# Nanobody side chains on a hemerythrin-like protein

The target is a bacterial hemerythrin-like domain-containing protein.

Target sequence: MNIFEALRISHVTQRALADNLILTQGDTAERASIFRSLRLELAAHAAAEERFFYVPLIAHDITQQPSRHGIAEHHQMDKLVEALQATDPRSPAWLAAARALHHKIHHHLEDEERSVFQLAGKVLGEDEKLSLARDYEGEFVTQRLKD

Starting nanobody: QVQLVESGGGLVQPGGSLRLSCVASGFTFNNSLVGLYGWFRQAPGKEREGLSRIFALDPSYTSYSDSVKGRFTISRDNAKNTVYLQMNSLKPEDTAVYYCARAPFFGWLAEAYDYWGQGTQVTVSS

Every structure and binding outcome here is predicted rather than measured.

## The CDR2 and CDR3 loops

The first step changes F to H at position 105, in the binder's CDR3 (numbering is sequential along each chain). The phenylalanine rests against target residues F140, V141 and R144. Judged against the parent, meaning the best design so far, this variant's predicted hold is much looser. It has no reliable bound structure, but a polar ring probably suits this largely hydrophobic patch poorly. F105 stays.

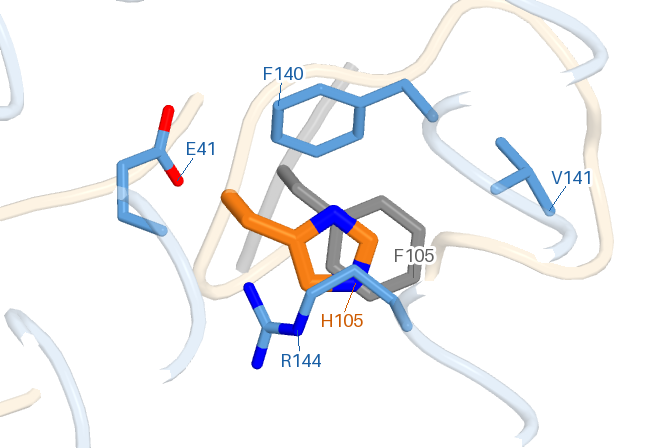
F to H at position 105, with the old side chain gray, the new one orange and target E41, F140, V141 and R144 blue. The close-ups each come from a single predicted structure, whose polar contacts are dashed; some don't hold up in repeat predictions, and the text doesn't count them.

Next comes Y to L at position 61, where the CDR2 tyrosine lies against target R8 and I9. Carrying leucine, the binder is expected to attach less firmly. Its placement becomes uncertain, perhaps because leucine cannot cover the helix as a broad ring does. Y61 is retained.

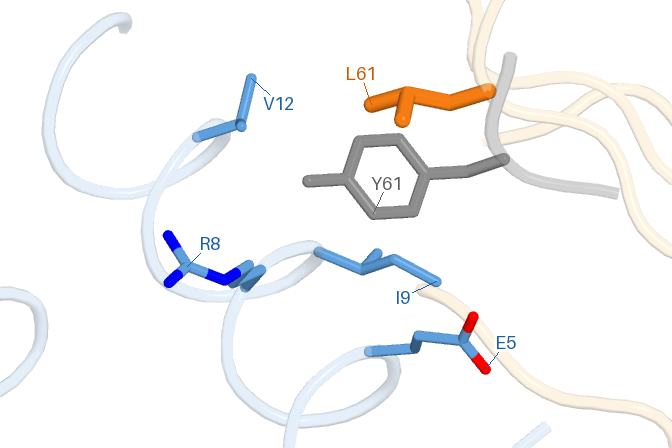
Y to L at position 61, with target E5, R8, I9 and V12.

G to T at position 107 replaces a CDR3 glycine that only grazes target V141. With this change, the complex is predicted to form more readily, and the variant becomes the parent. Threonine also just grazes V141, while binder F29, V34 and F106 lose contact with target I34, T13 and Y136, respectively. The contacts don't explain the gain, though threonine may stiffen the loop.

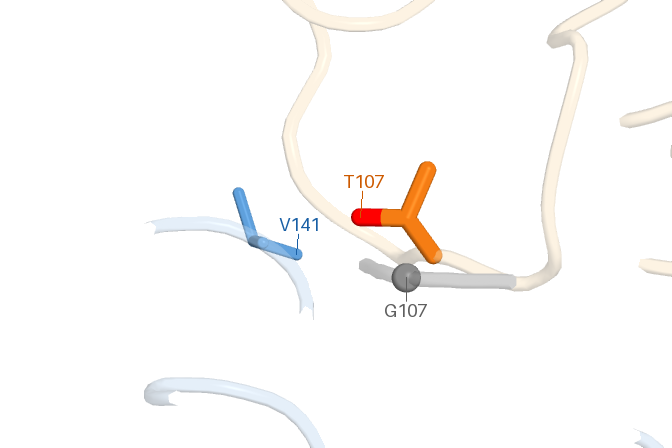
G to T at position 107, beside target V141.

F to G at position 55 removes a CDR2 ring that sits on target I9 and V12. The modelled grip is far looser than the parent's, so F55 stays. No dependable bound arrangement emerges, likely because glycine has no side chain to cover these hydrophobic residues.

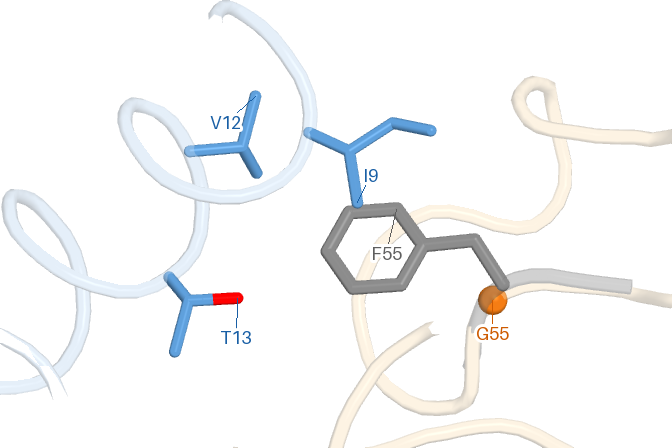
F to G at position 55, with target I9, V12 and T13.

In CDR3, L to F at position 109 swaps a leucine that leans on target V141. The binder is predicted to attach about as firmly as before, and the parent keeps leucine. Phenylalanine meets the same valine, while binder N30 loses its packing against target S33. The extra bulk seems to add nothing useful.

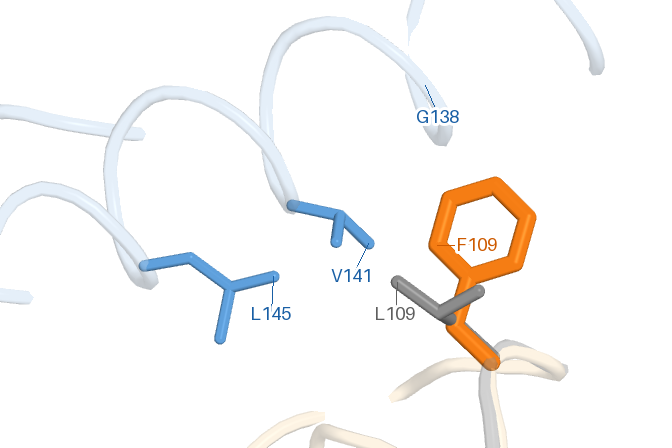
L to F at position 109, with target G138, V141 and L145.

F to I at position 105 returns to the ring on target F140, V141 and R144. The complex is expected to form about as readily, leaving the parent unchanged. Isoleucine reaches the same residues. Together with the histidine result, this suggests that the patch needs a hydrophobic partner, aromatic or otherwise.

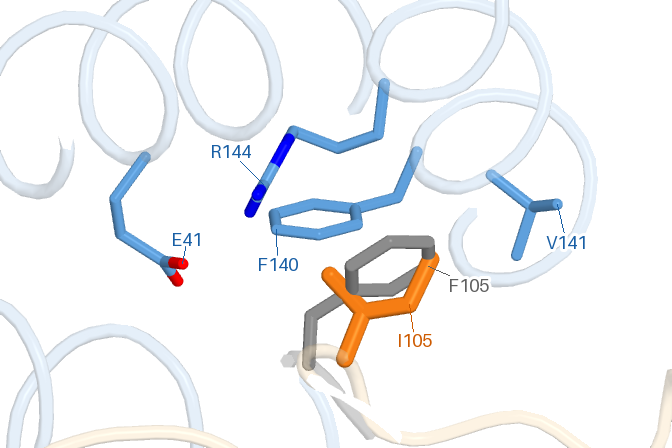
F to I at position 105, with target E41, F140, V141 and R144.

## CDR1 and the edge of CDR3

F to R at position 29 alters a CDR1 residue lying against target N20. Judged against the parent, the variant's predicted hold is much firmer, and R29 is carried forward. Arginine keeps the contact with N20 and adds a hydrogen bond to it. A long, positively charged donor plausibly suits this polar spot, with the target's acidic E30 nearby.

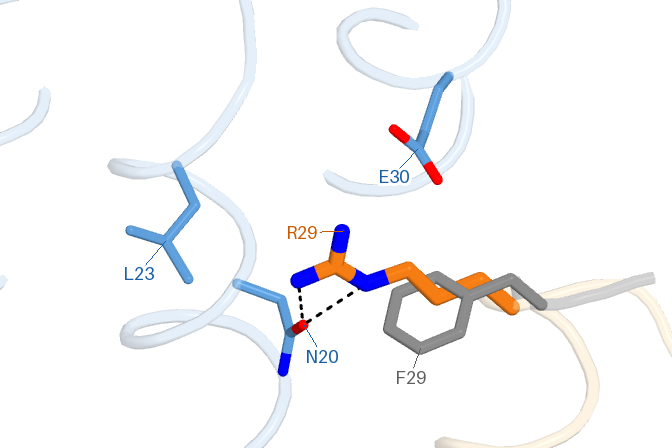
F to R at position 29, with target N20, L23 and E30.

L to N at position 109 replaces a leucine that now only brushes target V141 and L145. Carrying asparagine, the binder is expected to attach with roughly equal firmness, and L109 remains. Asparagine settles against V141. Since both aromatic and polar replacements are tolerated, this position probably contributes little.

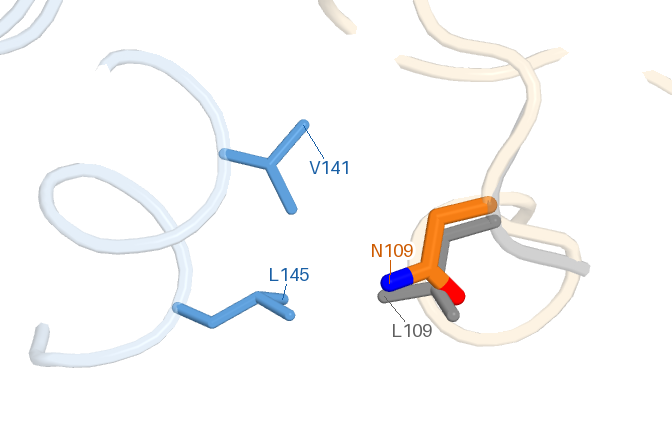
L to N at position 109, beside target V141 and L145.

The next step is N to H at position 30. This CDR1 asparagine hydrogen-bonds to target S33 and S37 and nestles against S33 and I34. With histidine, the complex is predicted to form less readily, so N30 stays. The bond to S37 disappears, as do binder R29's contacts with target N20 and binder L33's with target L17, although binder L57 gains target T13 and A16. The compact amide likely fits the serines better.

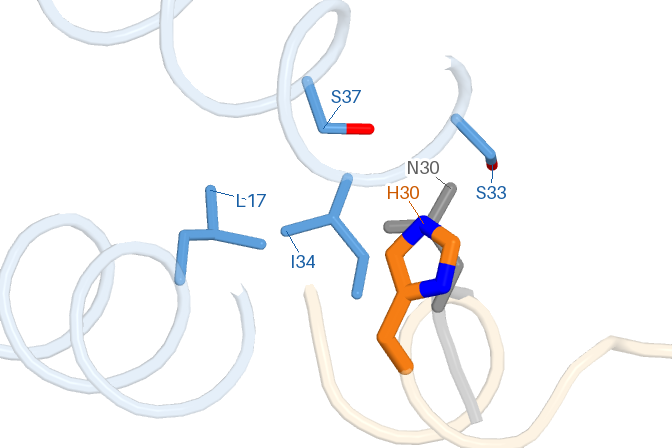
N to H at position 30, with target L17, S33, I34 and S37.

R to S at position 29 shortens the side chain bonded to target N20. The computed hold is much looser than the parent's, and arginine is kept. Serine makes no lasting contact, suggesting that polarity needs reach here. Binder L33 also leaves target L17 and N20, and binder R53 loses its salt bridge to target E137. New contacts from binder L57 and W108 apparently cannot compensate.

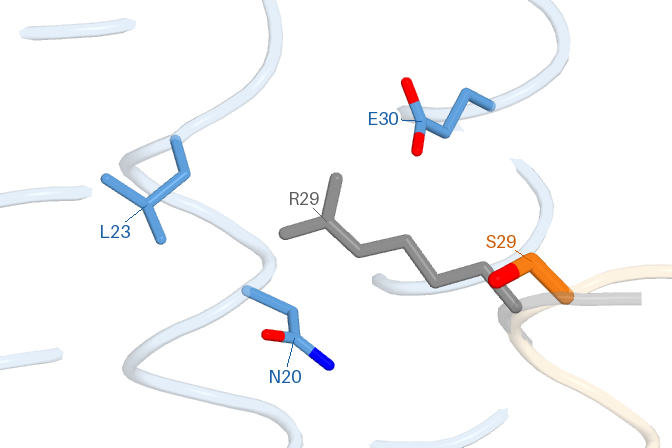
R to S at position 29, with target N20, L23 and E30.

L to R at position 33 exchanges the CDR1 leucine resting on target L17 and N20. The binder is predicted to attach far less firmly, so L33 stays. The new arginine forms a salt bridge with target E30, and a few contacts appear elsewhere, but binder R29 lets go of target N20 and binder R53 of target E137. The new charge pair seems a poor trade for these links and leucine's hydrophobic fit.

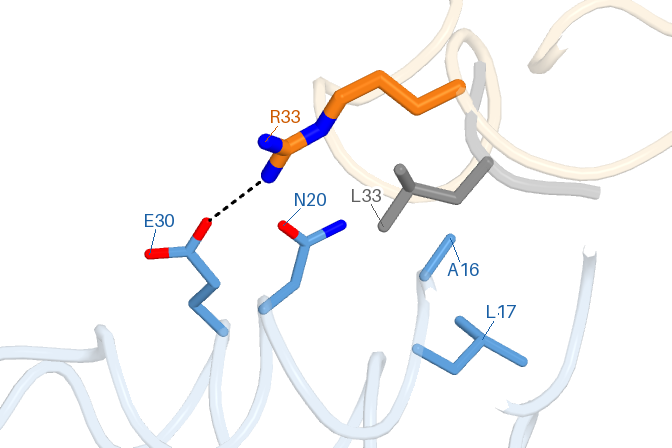
L to R at position 33, with target A16, L17, N20 and E30.

## Around the target's E137 and I9

R to F at position 53 replaces the CDR2 arginine paired with target E137. The complex is expected to form much less readily, and R53 is retained. Phenylalanine finds no stable partner and the binder shifts, gaining contacts with target V12, T13 and V141 while CDR1 loses packing against target L17, N20 and I34. The salt bridge probably helps set the binder's orientation.

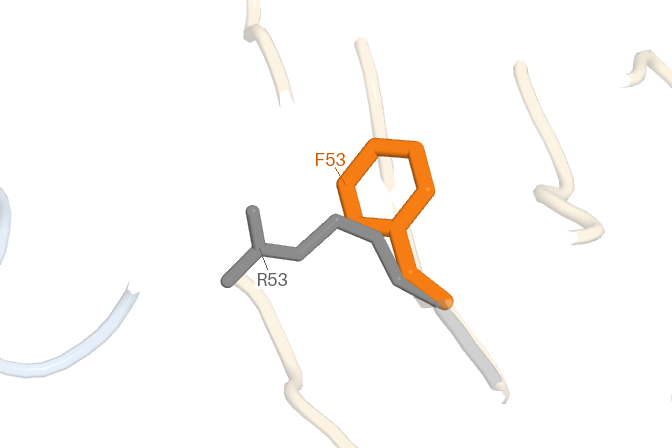
R to F at position 53, with the old binder laid onto the new pose and no target residue close enough to draw.

F to W at position 106 enlarges a CDR3 ring that now touches target M1 and I9. Judged against the parent, the modelled hold is firmer, and W106 is carried forward. Tryptophan touches the same residues, so its advantage may lie in covering them more fully.

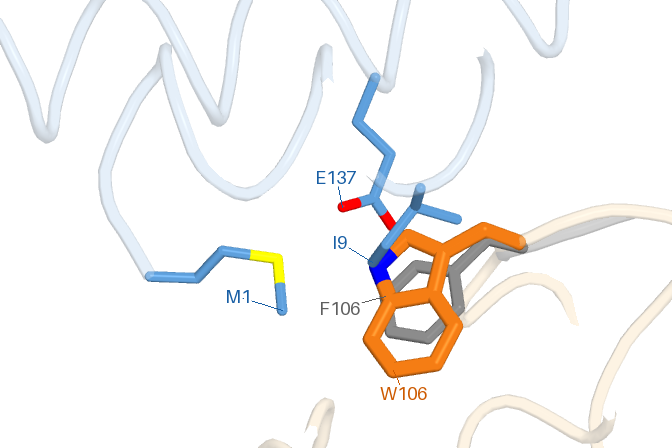
F to W at position 106, with target M1, I9 and E137.

Y to R at position 61 revisits the tyrosine, now lying against target E5 and I9. Carrying arginine, the binder is predicted to attach much less firmly, and Y61 stays. Arginine merely skims target E5, R8, I9 and V12. Binder W106 gains a hydrogen bond to target E137, while binder N30 loses packing against target S33. As with leucine, losing the flat ring is the likely cost.

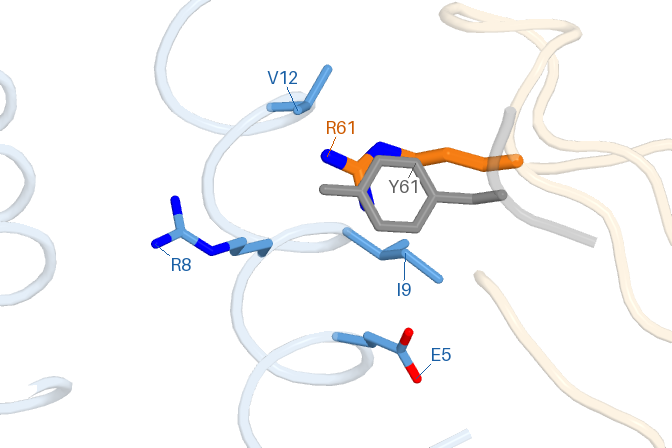
Y to R at position 61, with target E5, R8, I9 and V12.

T to L at position 107 swaps a threonine in glancing contact with target E137 and V141. The complex is expected to form less readily, so T107 remains. Leucine touches both just as lightly, leaving the contacts uninformative. Threonine, which branches close to the backbone, may shape the loop better than either leucine or glycine.

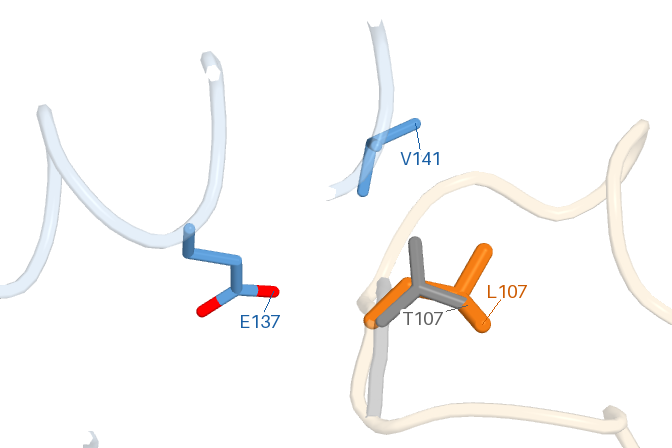
T to L at position 107, beside target E137 and V141.

## The whole interface

The best design combines G to T at position 107, F to R at position 29 and F to W at position 106. It is predicted to bind far better than the start. In its confidently modelled interface, binder R29 forms a salt bridge with target E30 in place of the earlier bond to N20.

Final sequence: QVQLVESGGGLVQPGGSLRLSCVASGFTRNNSLVGLYGWFRQAPGKEREGLSRIFALDPSYTSYSDSVKGRFTISRDNAKNTVYLQMNSLKPEDTAVYYCARAPFWTWLAEAYDYWGQGTQVTVSS

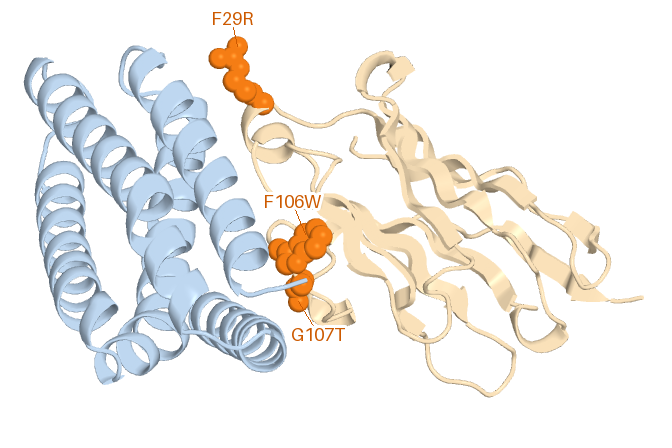
The final complex, with the target pale blue, the binder pale orange and side chains that differ from the start as orange spheres.

The predictions favor hydrophobic cover on the target's nonpolar patches. That means binder F55, Y61 and W106 around target I9, and phenylalanine or isoleucine at binder position 105 against target F140 and V141. The polar sites prefer specific partners: binder R53 for target E137, a long arginine at 29 for target N20 or E30, and a compact asparagine at 30 for target S33 and S37. The binder also does best with leucine at 33 and threonine at 107, while 109 is permissive.

By the same predictions, a binder should avoid histidine at 30 or 105, a short side chain at 29, arginine at 33, and losing the charge at 53 or the rings at 55 and 61.